How can a binder hold a surface where oily side chains lie among charged ones? It has to cover the nonpolar groups while leaving the polar ones either a partner or access to water. Here the surface belongs to a bacterial acetyltransferase of the GNAT family, and the binder is a nanobody. Every structure, and every gain, loss or lack of change, is estimated by computation rather than measured.

Target sequence: MLVNLAESDEQILECFPTIFQLRPHLNKDNFVEQVRRQQKDGYQLAFIKVDNQVVAVAGFFVSESLAHGKFLYVYDLVVDENVRSKGYGKHIFDWLLDYAKSKNCNVFRLDSGVQRFDAHRFYFTQRMKIASYHFSLSL

Starting nanobody: QLQLVESGGGLVQAGGSMRLSCAASGSISGYLMGWHRQAPGKQRELVAAISDESSFVDDSVKGRFTISRDNTKNTVYLQMNSLKVEDTAVYYCARIEASMMGTKTYWGQGTQVTVSS

The two are predicted to dock like this:
């Protein structure tokens, strides 16, 4: 199980069928352009590919804030395990932790929708803590 | 318990058209719905998916297949045009719930589509 960073337009596009399952509002026709735009601000896609199919995708960035110092933040994390139940979620999560350590990050951060109970259970088994409440207002 | 029932399959000549329907026993509003297919000896593959906001079709059927939904009838459709012998498969309706713990998919029983030369 090898995790790679998406570098070419083709690699980015191959992630779309899996990402669309998590972000179903996205449009394939402008997906590569949107990812490239986000990459300019530090966003990266990591993926696992098995039998010519992308089965796991993580969208993340490394940055710095006054509150956290250097950190890795995970925006998008999705696994398509319909084909195989092989622990791709834990594998790509562990890869992200190692990547954060390799970049000397102090904190590994994410937000998870309140309805994603199985994901919350997993994060607690990784000894993550509830650090804050996320508030949003549609404009 | 959610039930998805496919209909509209059958035998069709190459170059022909067919429309598949999927009736859900409950609301599909707010859910990602999809069509998958499984050819003999092959793994089940996603053909098309549709949310309330957007849709996707696989490159192998782009320009030939169109997915649509009617939330008031809790029904999803797959319009298949310019059919080819390689489109022969059992077609499954699905409700797709993705997560980092794995995609949970609720399947219908499937409907056979056979394309003859």
């Amino acid at each position: 199980m090898l995790v790679n960073l998406a570098e070419s337009d083709e690699q980015i596009l191959e992630c779309f069928p899996t990402i669309f399952q998590l972000r179903p509002h996205l449009n394939k026709d402008n997906f590569v352009e949107q990812v490239r735009r986000q990459q300019k601000d530090g966003y990266q896609l990591a993926f696992i590919k098995v039998d010519n199919q992308v089965v796991a995708v993580a969208g993340f960035f490394v940055s710095e804030s006054l509150a956290h110092g250097k950190f890795l933040y995970v925006y998008d994390l999705v696994v398509d395990e319909n084909v195989r139940s092989k622990g791709y979620g834990k594998h790509i999560f562990d890869w992200l932790l190692d990547y954060a350590k390799s970049k000397n990050c102090n904190v590994f951060r994410l937000d998870s929708g309140v309805q994603r109970f199985d994901a919350h259970r997993f994060y607690f088994t990784q000894r993550m803590k509830i650090a804050s409440y996320h508030f949003s207002l549609s404009l | 318990q959610l039930q998805l029932v496919e209909s509209g399959g059958g035998l069709v000549q190459a170059g022909g058209s067919m429309r598949l329907s999927c009736a859900a026993s409950g609301s599909i509003s707010g859910y990602l719905m999809g069509w998958h297919r499984q050819a003999p000896g092959k793994q089940r593959e996603l053909v098309a998916a549709i949310s309330d906001e957007s849709s996707f079709v696989d490159d192998s059927v782009k320009g030939r297949f169109t997915i649509s939904r009617d939330n008031t009838k809790n029904t999803v459709y797959l319009q298949m045009n310019s059919l080819k012998v390689e489109d022969t498969a059992v077609y499954y309706c699905a409700r797709i719930e993705a997560s980092m713990m794995g995609t949970k998919t609720y399947w219908g029983q499937g409907t056979q589509v056979t394309v003859s030369s």

Numbering runs sequentially along each chain, not by an antibody scheme. At the start, the binder's loops CDR1 and CDR2 meet the target between F16 and K28, while CDR3 reaches target residues including L77, V79 and F122. Each trial makes replacements in the incumbent, the best binder so far.

## Trial 1: L32 and S51

What happens with L32→R in CDR1 and S51→N in CDR2?

Result: The variant is predicted to bind worse. In the incumbent, L32 rests against target F20 and Q21, and S51 touches target P24 and hydrogen-bonds to its backbone. Arginine may be too polar beside the phenylalanine ring, but the variant cannot be placed reliably, so its contacts are unknown.

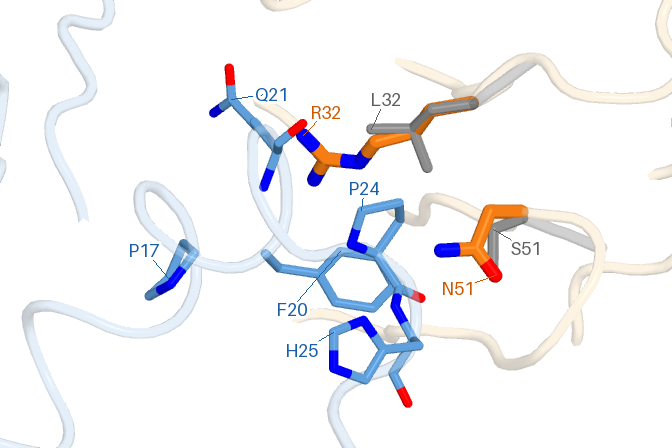
L32→R and S51→N, overlaid on the earlier pose near target F20, Q21 and P24, with old side chains gray, new ones orange and target residues blue. In every panel, a dashed line is a polar contact in that particular model; the text counts only contacts that most of the models share.

## Trial 2: L32 and M101

How does L32→S fare alongside M101→D in CDR3?

Result: It ranks worse. The original M101 lies against target D118 and F122. No dependable pose emerges, but serine would cover less of target F20 than leucine does, and aspartate could be repelled by target D118.

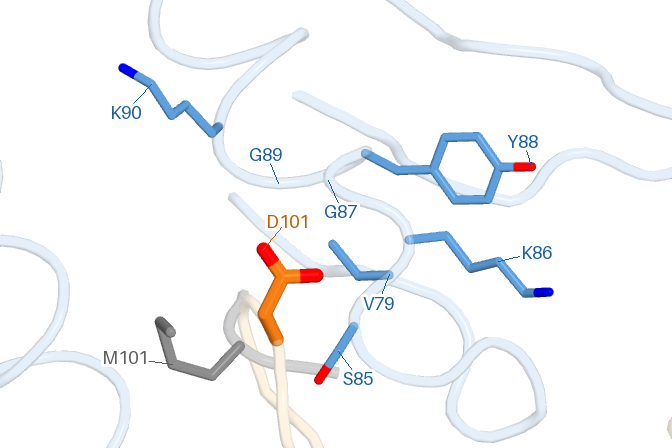
M101→D with target V79, K86, G89 and K90.

## Trial 3: S51 and A98

What follows from S51→A together with A98→S in CDR3?

Result: The modelled interaction gets weaker. Alanine lacks the hydroxyl that S51 offers to the backbone of target P24, while serine adds one where A98 meets target Q21. The missing hydrogen bond is a plausible cost, though the new arrangement is uncertain.

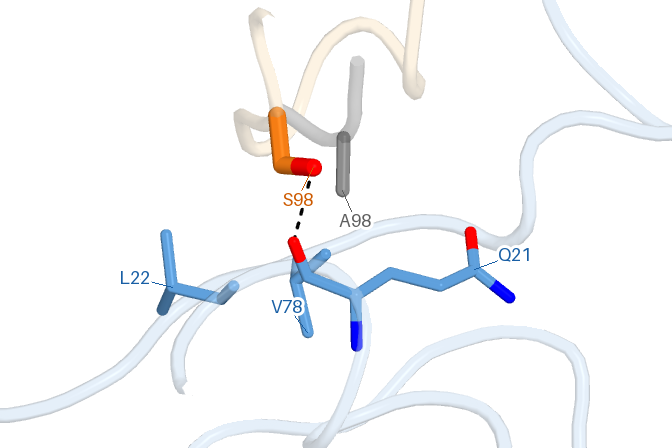
A98→S with target Q21, L22 and V78.

## Trial 4: S51 and M101

What do S51→M and M101→N do together?

Result: By the model, this variant is less likely to bind. Methionine cannot reproduce the serine's bond to target P24, and asparagine offers target F122 less nonpolar surface. Without a trustworthy pose, both explanations remain inferences.

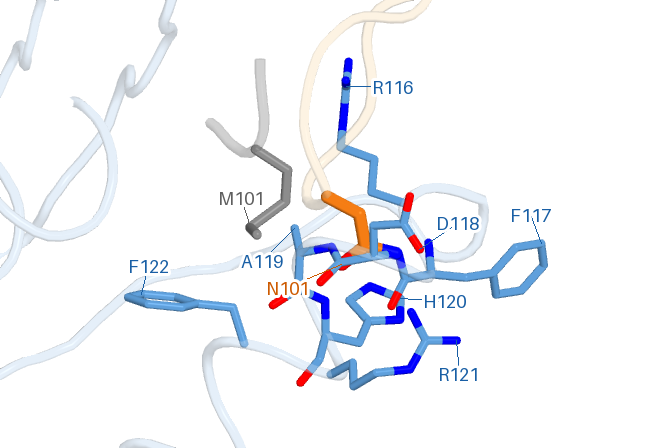
M101→N, overlaid on the earlier pose near target D118, A119 and F122.

## Trial 5: E53 and S54

How does the design respond to E53→T and S54→I in CDR2?

Result: The pair is predicted to weaken binding. Both original residues contact target H25, and S54 also touches target F20 and hydrogen-bonds to the backbone of target L26. An isoleucine side chain cannot make that bond, which may contribute, but the model settles on no clear placement.

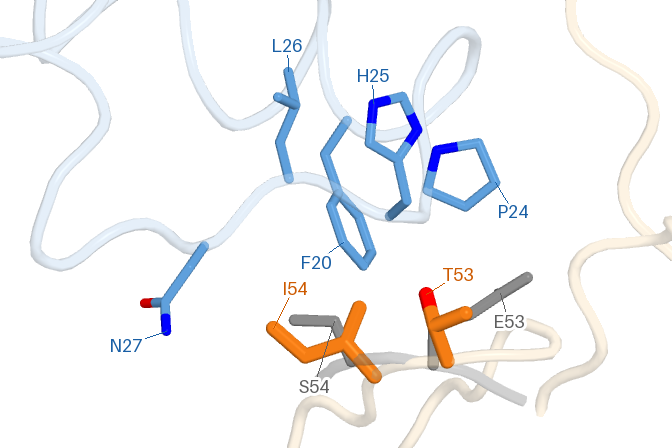
E53→T and S54→I with target F20, H25 and L26.

## Trial 6: S51 and T103

What comes of adding rings through S51→Y and, in CDR3, T103→H?

Result: The variant ranks worse. T103 only grazes target E81, whereas S51 sits directly against target P24, where tyrosine may be too large. Neither ring can be located with confidence.

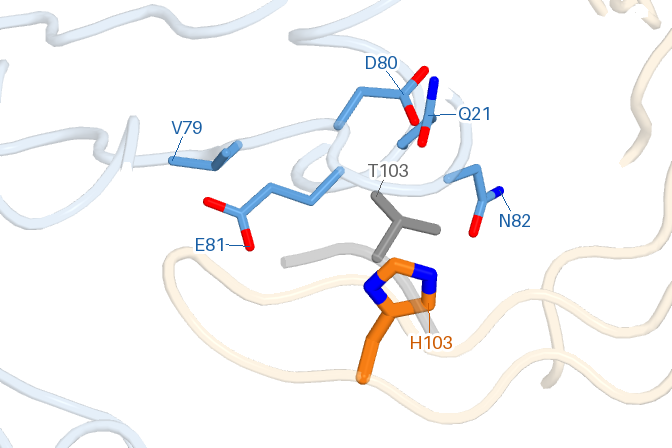
T103→H, overlaid on the earlier pose near target Q21, V79 and E81.

## Trial 7: S99 and M101

What is the effect of S99→D and M101→F in CDR3?

Result: Predicted binding is worse. S99 pairs its backbone with that of target V79, a bond aspartate could in principle keep. The added charge, or a rigid ring replacing flexible methionine beside target F122, may disturb the loop, but the pose is too uncertain to tell.

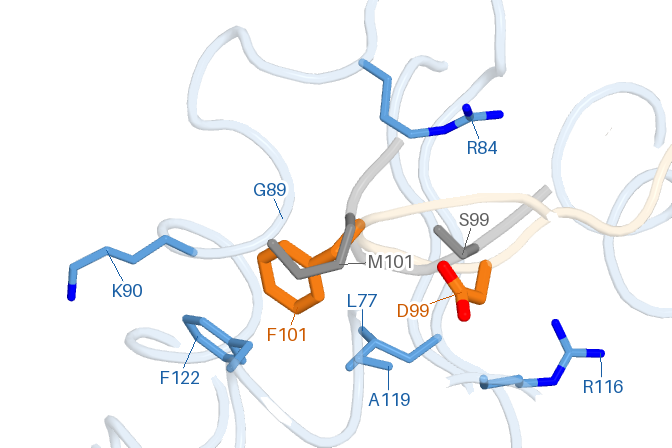
S99→D and M101→F with target L77, R84, R116 and F122.

## Trial 8: S51 and A98

How do S51→D and A98→V compare with the incumbent?

Result: They weaken the modelled interaction. Charged aspartate cannot donate a hydrogen bond to the backbone of target P24, and valine adds branching next to target Q21. Either could matter, and there are no reliable new contacts to decide between them.

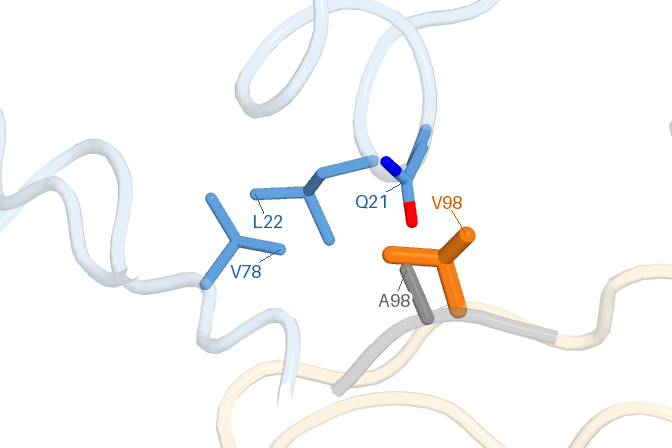
A98→V, overlaid on the earlier pose near target Q21, L22 and V78.

## Trial 9: S51 and I96

What about the conservative replacements S51→T and, in CDR3, I96→L?

Result: The design is predicted to bind worse. Threonine keeps a hydroxyl for target P24, and I96 has only a faint contact with target Q21, yet the variant finds no convincing fit. The contacts do not explain this outcome.

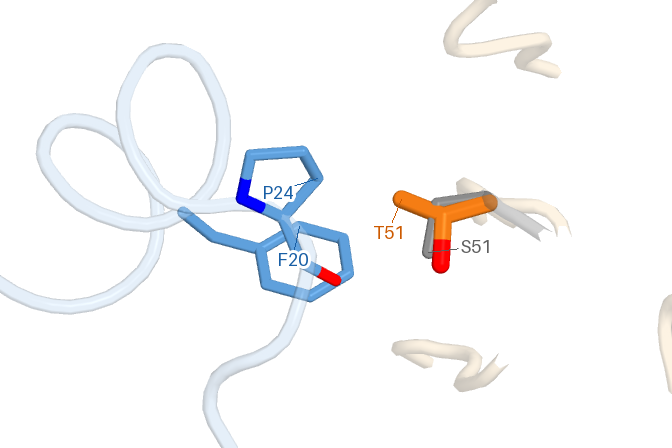
S51→T, overlaid on the earlier pose near target F20 and P24.

## Trial 10: F56 and V57

What happens when CDR2 takes F56→W and V57→W?

Result: Binding becomes less likely, by the model. F56 nestles among target F16, P17, F20 and K28, while V57 just brushes that lysine. Adjacent tryptophans may be too bulky here, although their positions are unresolved.

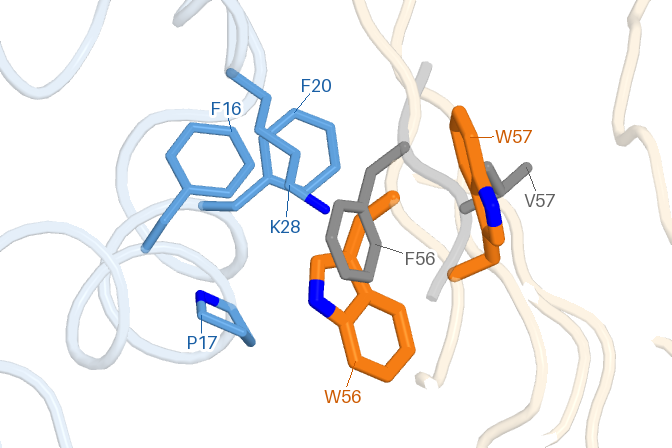
F56→W and V57→W with target F16, P17, F20 and K28.

## Trial 11: S99 and T103

Where do S99→M and T103→W leave the design?

Result: It ranks worse, and the starting design remains the incumbent. Both replacements add bulk, one at the backbone link to target V79 and the other near target E81. Crowding is possible, but no firm pose is available to show it.

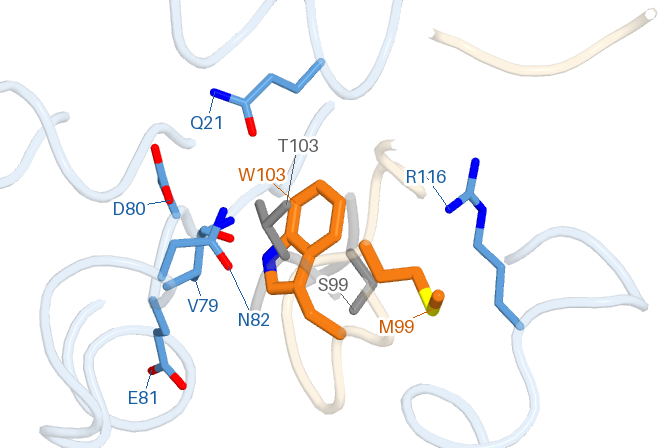
S99→M and T103→W, overlaid on the earlier pose near target V79, E81 and R116.

## Trial 12: T103 and K104

What do T103→I and K104→H do in CDR3?

Result: The variant is predicted to bind better and becomes the incumbent. Where threonine only grazes target E81, I103 lies against target Q21 and V78 and forms a backbone-to-backbone hydrogen bond with target V79. H104 lightly touches target E81 and R84, whereas the lysine has no lasting partner. Isoleucine keeps threonine's branched shape but is nonpolar, which plausibly suits the target valine, though the two replacements are not tested separately.

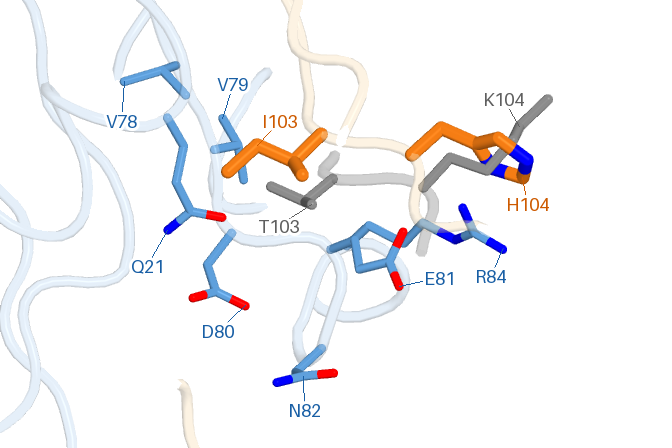
T103→I and K104→H with target Q21, V78, V79, E81 and R84.

## Trial 13: L32 and A98

How does the new incumbent take L32→M and A98→H?

Result: The modelled interaction gets far weaker. L32 now contacts target F20, Q21 and P24, and A98 sits loosely by target Q21, L22 and R116. Histidine may not fit that space, and methionine may match the surface less well than leucine. The variant's own placement is unreliable.

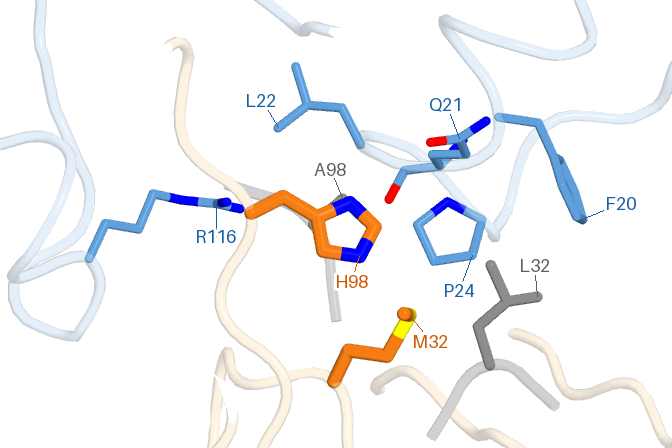
L32→M and A98→H with target F20, Q21, L22, P24 and R116.

## Trial 14: E53 and G102

What follows from E53→K in CDR2 and G102→F in CDR3?

Result: The pair is predicted to strengthen binding, and both replacements carry forward. Glycine hardly reaches target V79, but F102 lays its ring against target R84, D118, A119 and F122. Meanwhile K53 keeps only a trace of the glutamate's contact with target H25. The newly covered surface is a likely explanation, although the charge reversal could also contribute.

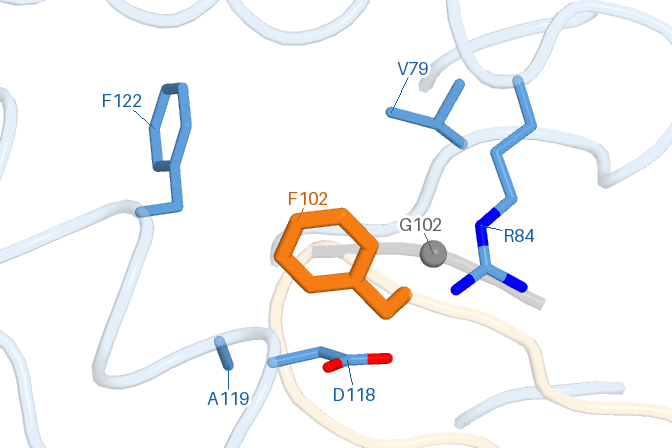
G102→F with target V79, R84, D118, A119 and F122.

## Trial 15: F102 and H104

What is the effect of F102→I with H104→R?

Result: This variant ranks worse, so the incumbent stays. I102 keeps contact with target D118 and A119 but loses target R84 and F122. R104 trades the histidine's light contacts for a salt bridge to target D118, and binder M101 gains contact with target Y123. One reading is that these gains cannot repay the loss of the broad ring, since an exposed salt bridge competes with water.

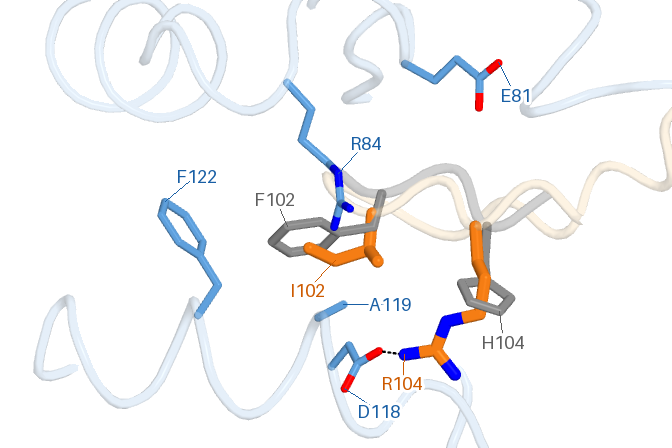
F102→I and H104→R with target R84, D118, A119 and F122.

## Trial 16: L32 and F102

How does the design fare with L32→D and F102→D?

Result: It is predicted to bind far worse. Short, charged side chains replace the leucine against target F20 and P24 and the ring against target A119 and F122. No credible pose remains. Lost nonpolar contact, the cost of burying charge and repulsion from target D118 are all plausible causes.

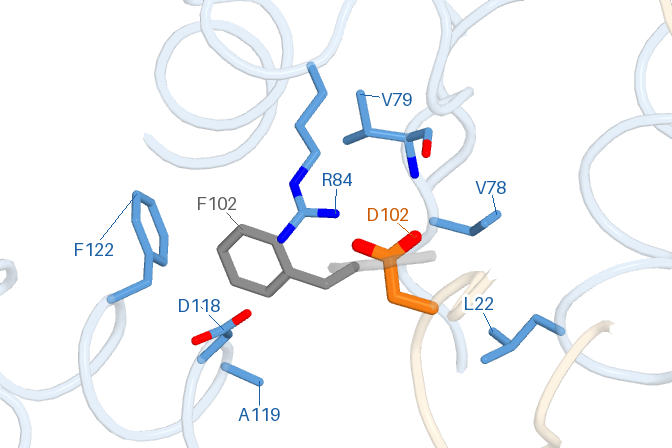
F102→D, overlaid on the earlier pose near target R84, D118, A119 and F122.

## Trial 17: F56 and I103

What happens when F56→W is combined with I103→Q?

Result: The variant ranks far worse and is set aside. W56 retains target P17 and F20 but loses target F16 and K28. Q103 hydrogen-bonds to target Q21 and the backbone of target V79 and still touches target E81, but gives up the incumbent's contact with target V78 and its backbone bond to target R84.

Elsewhere, binder D59 loses its salt bridge to target K28, and binder S54 and I96 part from target H25 and Q21, respectively. These scattered losses suggest a shifted fit that the new hydrogen bonds do not offset.

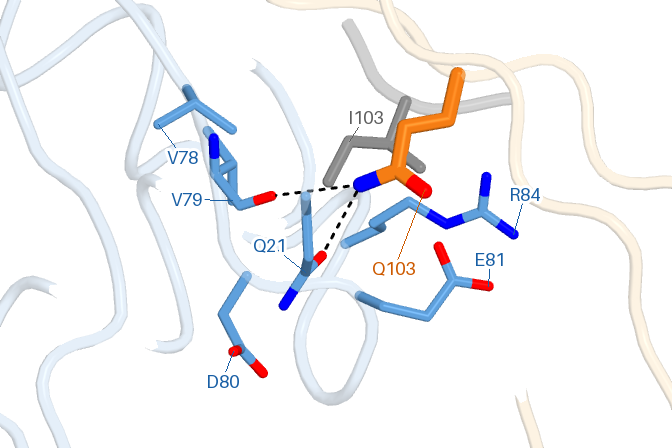
I103→Q with target Q21, V78, V79, E81 and R84.

## Trial 18: S55 and T105

What comes of S55→L in CDR2 and T105→S in CDR3?

Result: The modelled interaction gets stronger, making this the incumbent. L55, like the serine, only skims target F20. S105 keeps the threonine's hydrogen bond to target E81 and adds one from its own backbone. The smaller side chain may let the loop settle closer, but a contribution from leucine cannot be excluded.

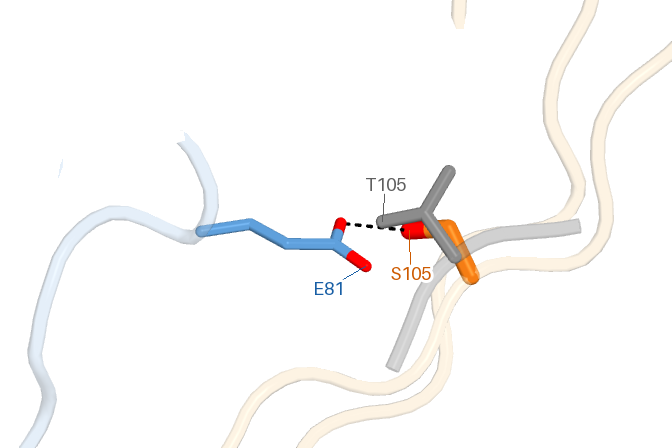
T105→S with target E81.

## The resulting design

The best design overall carries E53→K, S55→L, G102→F, T103→I, K104→H and T105→S. It ranks far better than the start, and its interface is predicted with moderate confidence.

Final nanobody: QLQLVESGGGLVQAGGSMRLSCAASGSISGYLMGWHRQAPGKQRELVAAISDKSLFVDDSVKGRFTISRDNTKNTVYLQMNSLKVEDTAVYYCARIEASMMFIHSYWGQGTQVTVSS

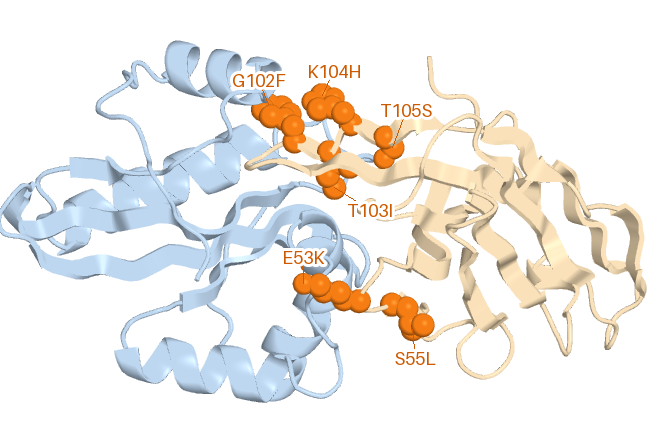
The whole final complex, with the target pale blue, the binder pale orange and side chains that differ from the start as orange spheres.

## What this target wants

The predictions favor a CDR3 with a nonpolar middle followed by polar residues. In the final model, binder M100 lies along target V74 to L77, and binder M101 pairs its backbone with target L77 and V79 while reaching target F93 and F122. An aromatic ring at binder position 102 suits target A119 and F122, and a branched nonpolar side chain at 103 suits target V78. Binder H104 and S105 then hydrogen-bond to target D118 and E81, respectively.

Around target F20 and P24, the predictions favor keeping the binder's nonpolar L32 and F56, along with S51 and S54, whose small hydroxyl side chains bond to the target backbone. Binder D59 supplies the salt bridge to target K28, and binder A98 appears best left small.

They disfavor designs that alter binder L32, S51, A98 or M101, enlarge F56 to tryptophan, or put charged or polar side chains at 102 and 103. Because every trial pairs its replacements, these preferences are inferred from patterns, with no single position tested alone.